Biochemist: What are the two sequences?

Structural biologist: The target is the thiosulfate sulfurtransferase GlpE from Halieaceae: MIVVETTEAVLSYKRISIDEAKALIDSGGATVGDVRAADAYLEGCIENAIHIQQETLDEFLASADRDKPLVIYCYHGNSSQGAANYFWEQGFEEVYSVDGGYEAWRLKY

The starting minibinder is: QSREEERRELRRKLRAVRIMERMYEVIERDQEAQLEEAGEEGAEDIARELREVRIELRFYRRLKRELRAMLRALQ

The two are predicted to dock like this:
């Protein structure tokens, strides 16, 4: 039953550290999305990350398993928060933004 | 390619561009909120990134207008 805009609920994406992201990714159940520019992605990315870009985003939204955890990262963890919020609005049940982004990731892993 | 195939391709492109526009609109809104919370510390980095997001938004909005014009020309 839809009574009122239930999207006003408090639930949203979550911010996680690079260590928490590593644990989620190593468990094997998470989809990883990279929202950086194409040249940055090509120079280096988290293993198996999907590049979120114009050519593929429509198909990703159409085919993705929205019940799987989705880990979104950018350069430093700022724009990935808004990107994570976007995917939460698209119905992804469990969405994370990685604090520190790829810059923190590449220095540790 | 036929006129119908050309229209289908343009509609597919337009849909993809509108999806990108919406994503950047959400990012812009979130970064505006981050900037309000940042105070003076960290604000410069967020503001710089917000300017970049706004550049992306202008690009996708222009491309959207161009694709709509191209579709109208194929009527």
């Amino acid at each position: 039953m839809i009574v009122v805009e239930t999207t006003e609920a408090v639930l949203s994406y979550k911010r996680i550290s690079i260590d928490e992201a590593k644990a989620l990714i190593d468990s094997g159940g998470a989809t990883v999305g990279d929202v950086r520019a194409a040249d940055a992605y090509l120079e280096g990315c988290i293993e198996n990350a999907i590049h979120i870009q114009q050519e593929t985003l429509d198909e990703f939204l159409a085919s993705a398993d929205r019940d799987k955890p989705l880990v979104i990262y950018c350069y430093h963890g700022n724009s990935s928060q808004g990107a994570a919020n976007y995917f939460w609005e698209q119905g992804f049940e469990e969405v994370y933004s990685v604090d520190g982004g790829y810059e923190a990731w590449r220095l540790k892993y | 390619q036929s006129r119908e195939e050309e229209r289908r391709e343009l509609r597919r492109k337009l849909r993809a561009v509108r999806i990108m526009e919406r994503m950047y609109e959400v990012i812009e809104r979130d970064q505006e909120a981050q900037l309000e919370e940042a105070g003076e510390e960290g604000a410069e980095d967020i503001a710089r990134e917000l300017r970049e997001v706004r550049i992306e938004l202008r690009f996708y909005r222009r491309l959207k207008r161009e694709l709509r014009a191209m579709l109208r020309a194929l009527q």

Biochemist: Where do they meet?

Structural biologist: The binder's first helix lies across the target's I52 to L61 and N78 to E89 stretches, while its second reaches target Q54 and N78. The structures are computed, not measured, and so is every verdict on whether binding improves, weakens or holds. Each mutant is compared with the baseline, the best design so far.

Biochemist: What happens with M to S at position 20, D to M at 30 and L to S at 63?

Structural biologist: The mutant is predicted to be deleterious. Binder S20 gains a backbone hydrogen bond to target Q54 but gives up methionine's packing on Q53 and L57. Binder M30 touches more surface yet loses the hydrogen bond to target G82, and S63 makes no lasting contact. Either loss could matter.

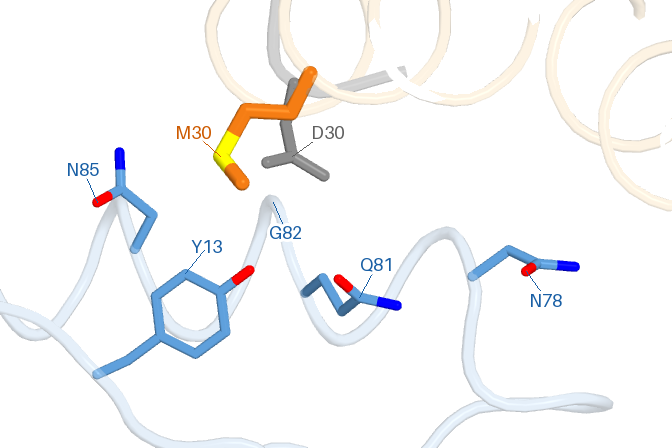
D to M at binder position 30, with the old side chain gray, the new one orange, and target residues including Y13, Q81, G82 and N85 blue. Here and below, any dashes link polar atoms that lie close in one sampled model; the text follows the consensus of the predictions, so the two can differ.

Biochemist: And V to W at position 26 with Q to S at 34?

Structural biologist: That pair is predicted to be strongly deleterious, with no reliable pose. Tryptophan may be too bulky where valine met target N85 and Y86, or serine too short to reach the backbone of target N78.

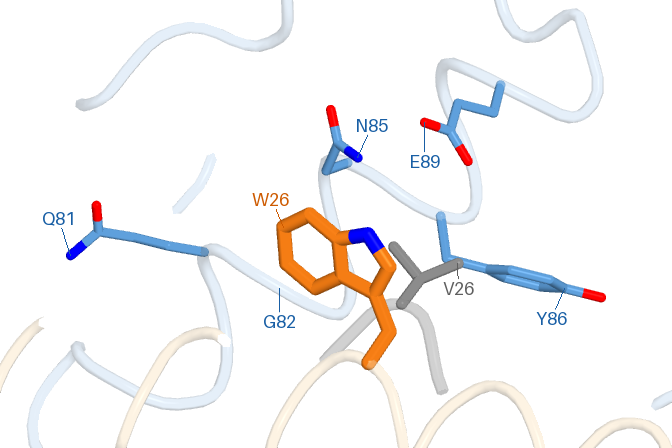
V to W at position 26, near target N85, Y86 and E89.

Biochemist: What about D to E at position 45?

Structural biologist: This substitution is predicted to be beneficial and enters the baseline. The aspartate, on the second helix, had no stable contact. An extra methylene apparently supplies the reach, since glutamate rests against target H76 and hydrogen-bonds to N78.

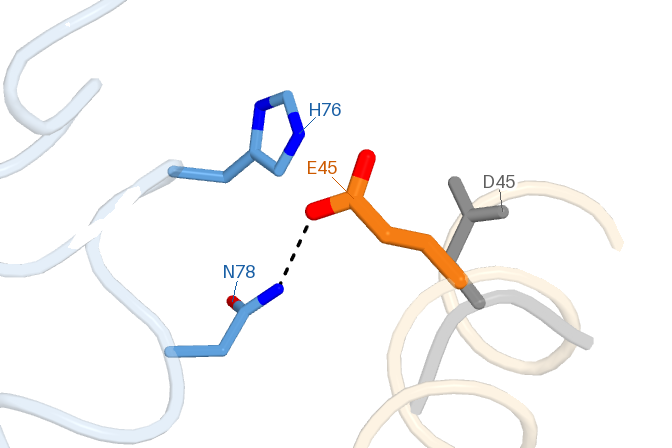
D to E at position 45, with target H76 and N78.

Biochemist: D to Y at position 30, Q to T at 34 and Y to F at 60?

Structural biologist: Together they are predicted to be highly deleterious. The complex cannot be modelled with confidence, so I can only suspect the loss of the backbone hydrogen bonds that binder D30 and Q34 made to target G82 and N78.

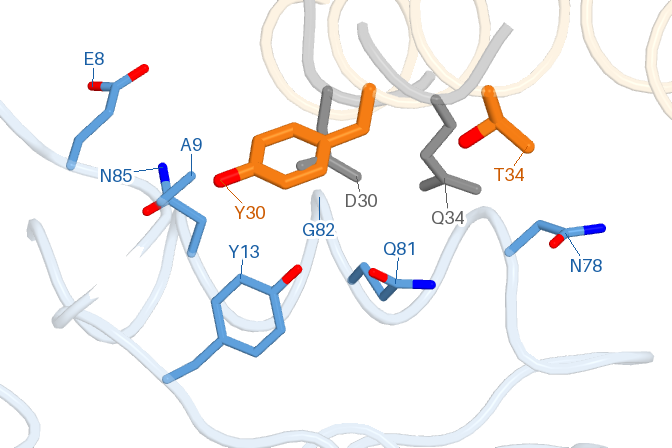
D to Y at position 30 and Q to T at 34, near target N78, Q81 and G82.

Biochemist: How about A to G at position 16, R to Q at 22 and E to F at 49?

Structural biologist: The predicted effect is severely deleterious, and the pose is uncertain. Phenylalanine cannot replace the hydrogen bond from binder E49 to target N78. However, glycine may also loosen the helix, and binder R22 had lain against target Y86.

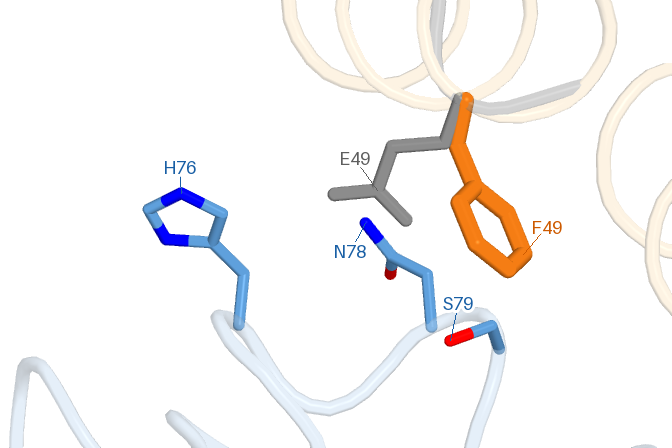
E to F at position 49, laid onto the earlier design's pose, near target H76, N78 and S79.

Biochemist: R to Y at position 22 with M to L at 23?

Structural biologist: This one is predicted to be strongly deleterious. Both binder residues still touch target Y86, position 23 trades target I52 for A83, and binder V26 loses target N85. Such modest shifts hardly explain the drop.

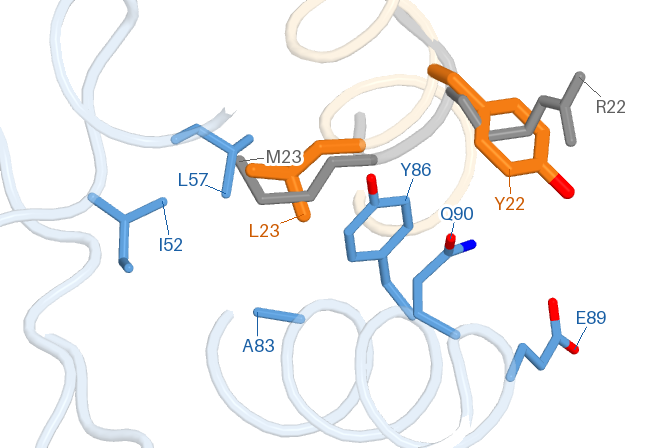
M to L at position 23 and R to Y at 22, near target I52, A83 and Y86.

Biochemist: Suppose M to L at position 23 comes with E to H at 49.

Structural biologist: That is predicted to be very deleterious, leaving no trustworthy pose. Histidine may fail to reproduce glutamate's bond to target N78, though leucine remains a suspect too.

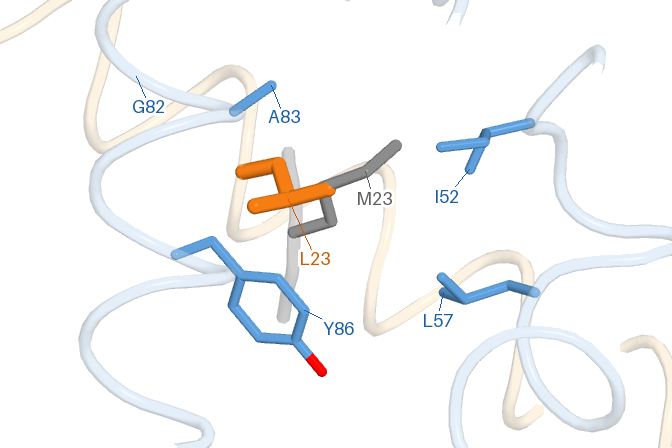
M to L at position 23, near target I52, L57, A83 and Y86.

Biochemist: And M to L at position 23 with G to H at 42?

Structural biologist: This pairing is predicted to be beneficial, and both are kept. Binder L23 sits against target A83 and Y86, H42 just brushes target N78, and binder E49 gains a hydrogen bond to target H76. Histidine may also steady the helix better than glycine. Leucine can evidently fit, which shifts suspicion for the previous two results toward binder Y22 and H49.

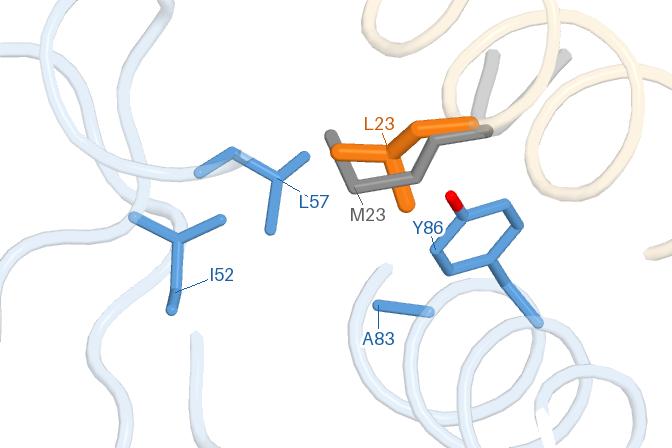
M to L at position 23, with target I52, L57, A83 and Y86.

Biochemist: What of I to L at position 19, D to S at 30 and E to D at 49?

Structural biologist: The trio is predicted to be beneficial and becomes the baseline. Binder L19 keeps target L57, D58 and L61, while the smaller S30 and D49 preserve the hydrogen bonds to target G82, H76 and N78. Binder L23 now reaches target L57, suggesting a closer fit, but no single substitution can take the credit.

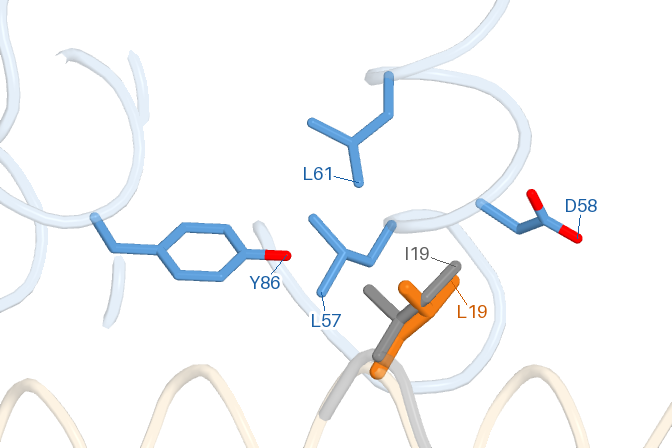
I to L at position 19, with target L57, D58, L61 and Y86.

Biochemist: M to Q at position 20, V to A at 26 and Q to I at 31?

Structural biologist: They are predicted to be deleterious. Like serine earlier, binder Q20 bonds to the backbone of target Q54 but loses L57, probably a poor exchange. Binder A26 still touches target Y86, but position 31 loses target N78 and D49 loses target H76.

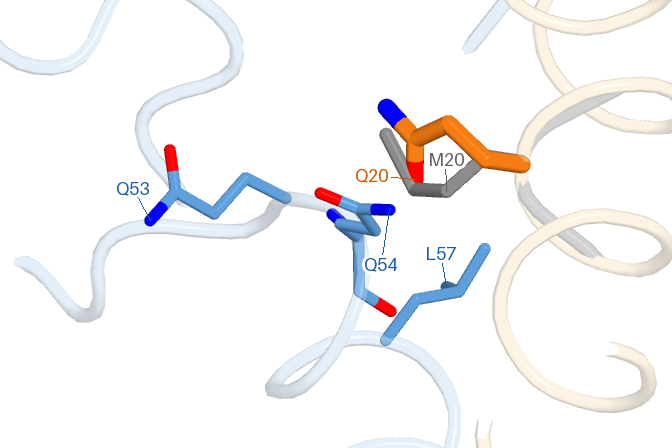
M to Q at position 20, with target Q53, Q54 and L57.

Biochemist: H to F at position 42, E to D at 45 and Y to P at 60?

Structural biologist: The prediction is strongly deleterious. None of the new residues holds a contact, so the second helix loses much of its grip on target H76, N78 and Q54. Proline probably distorts that helix as well.

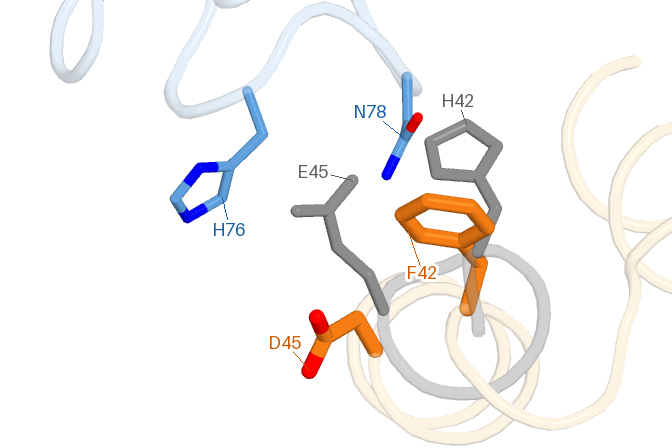
E to D at position 45 and H to F at 42, near target H76 and N78.

Biochemist: L to M at position 63 alone?

Structural biologist: It is predicted to be neutral, so leucine stays. Either side chain only grazes target Q54.

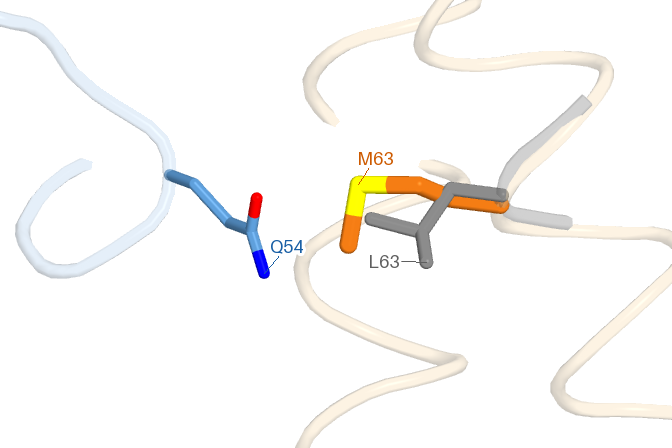
L to M at position 63, near target Q54.

Biochemist: L to V at position 19, M to L at 20 and Q to M at 34?

Structural biologist: This mutant is predicted to be markedly deleterious. Binder L20 retains methionine's partners, but the shorter V19 loses target D58 and L61. Binder M34 cannot make glutamine's hydrogen bonds to target N78 and Q81, and the bond from S30 to target G82 also goes.

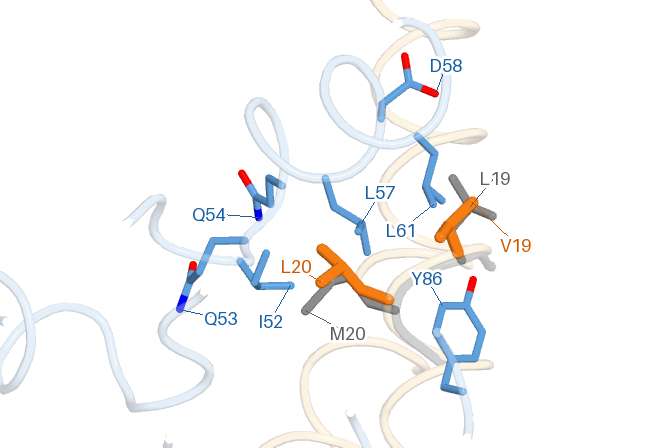
M to L at position 20 and L to V at 19, near target Q54, L57, D58 and L61.

Biochemist: V to I at position 26 with D to N at 49?

Structural biologist: Though conservative, the pair is predicted to be highly deleterious, without a dependable pose. Asparagine removes the charge facing target H76 and N78, which may matter, but isoleucine beside target Y86 cannot be cleared.

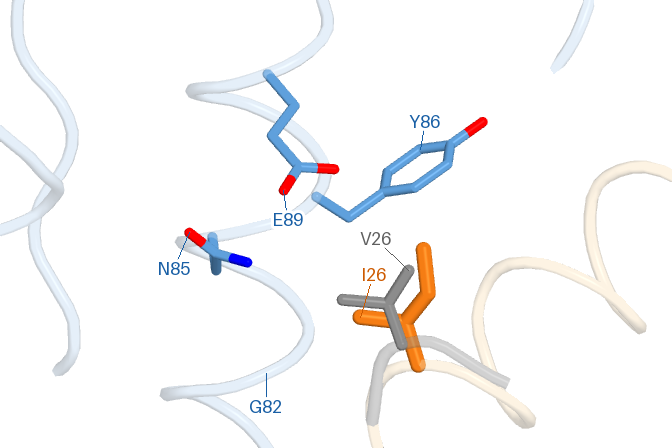
V to I at position 26, near target N85, Y86 and E89.

Biochemist: A to G at position 16, V to F at 26 and M to Q at 70?

Structural biologist: The combination is predicted to be neutral and is not kept. Binder F26 extends beyond target Y86 to N85 and E89, but L23 loses target L57. Positions 16 and 70 contribute little or no contact. Gains and losses may cancel.

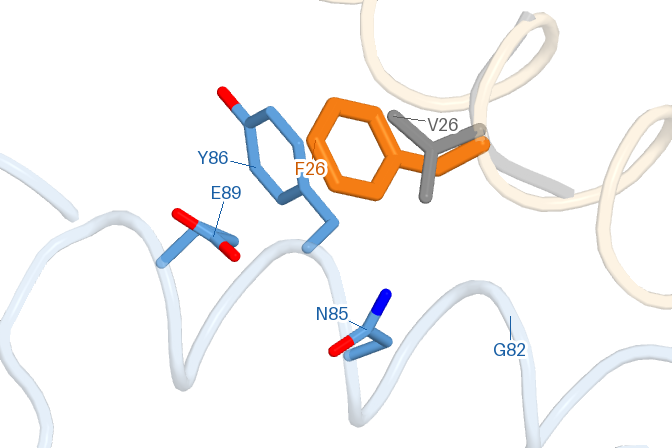
V to F at position 26, with target N85, Y86 and E89.

Biochemist: And V to F at position 26 with Q to L at 31 and E to G at 40?

Structural biologist: This set is predicted to be beneficial, and all three carry forward. Binder F26 again covers target N85, Y86 and E89, while L31 keeps target N78 but drops S79. Binder G40 lies in the loop, clear of the target, and D49 loses its bond to target H76. The ring's broader packing plausibly helps, though it is not isolated.

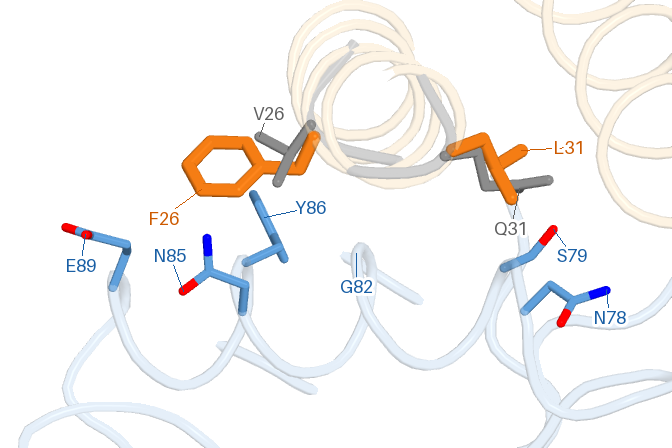
V to F at position 26 and Q to L at 31, near target N78, N85, Y86 and E89.

Biochemist: L to R at position 23, I to V at 46 and Y to F at 60?

Structural biologist: These are predicted to be severely deleterious, and no convincing pose emerges. Arginine would push a charge into the hydrophobic patch of target L57, A83 and Y86, a likely cause. The other substitutions trim side chains touching target N78 and Q54.

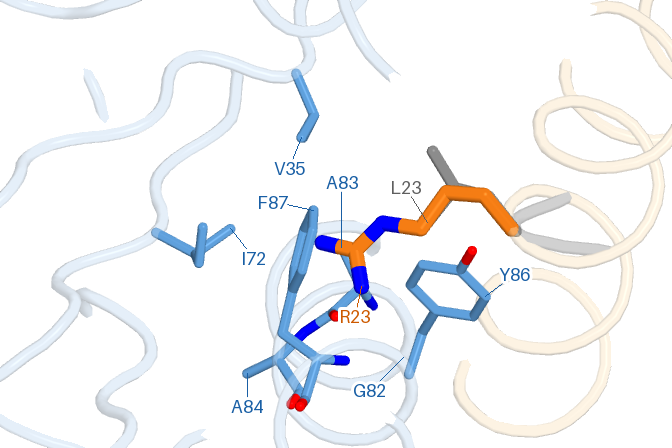
L to R at position 23, laid onto the earlier design's pose, near target A83, Y86 and F87.

Biochemist: R to H at position 15, E to D at 45 and D to E at 49?

Structural biologist: The net effect is predicted to be neutral, so the baseline stands. Binder H15 loses the salt bridge to target D58, and D45 falls out of contact. The longer E49 hydrogen-bonds to both target N78 and S79, perhaps compensating.

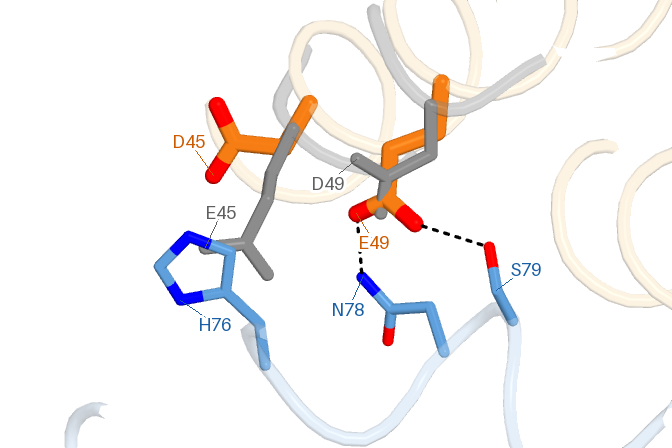
D to E at position 49 and E to D at 45, near target H76, N78 and S79.

Biochemist: Which design is best overall?

Structural biologist: The one that adds F26, L31 and G40 to the previously kept L19, L23, S30, H42, E45 and D49. It is predicted to bind far better than the start, with a confidently modelled interface: QSREEERRELRRKLRAVRLMERLYEFIERSLEAQLEEAGGEHAEEIARDLREVRIELRFYRRLKRELRAMLRALQ

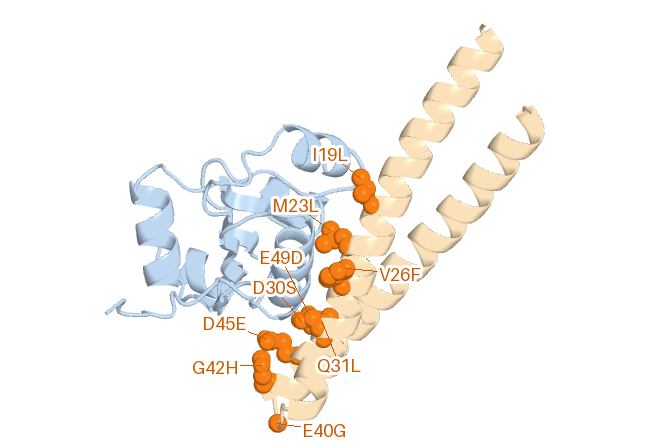
The final complex, with the target pale blue, the binder pale orange and side chains that differ from the start as orange spheres.

Biochemist: So what does this target want?

Structural biologist: The predictions favor a hydrophobic face on the binder's first helix: leucine at 19 and 23, methionine at 20, phenylalanine at 26 and isoleucine at 27, covering target L57, L61, A83 and Y86. Beside it, they favor serine at 30 and glutamine at 34, bonding to the backbone of target G82 and N78. On the second helix, they favor glutamate at 45 and an acidic residue at 49, around target H76 and N78.

They disfavor polar residues at 20, charge at 23, bulk at 30, proline in the second helix, loss of the acid at 49, and replacement of R22 or Q34. Those cautions all come from combined substitutions, so each remains an inference.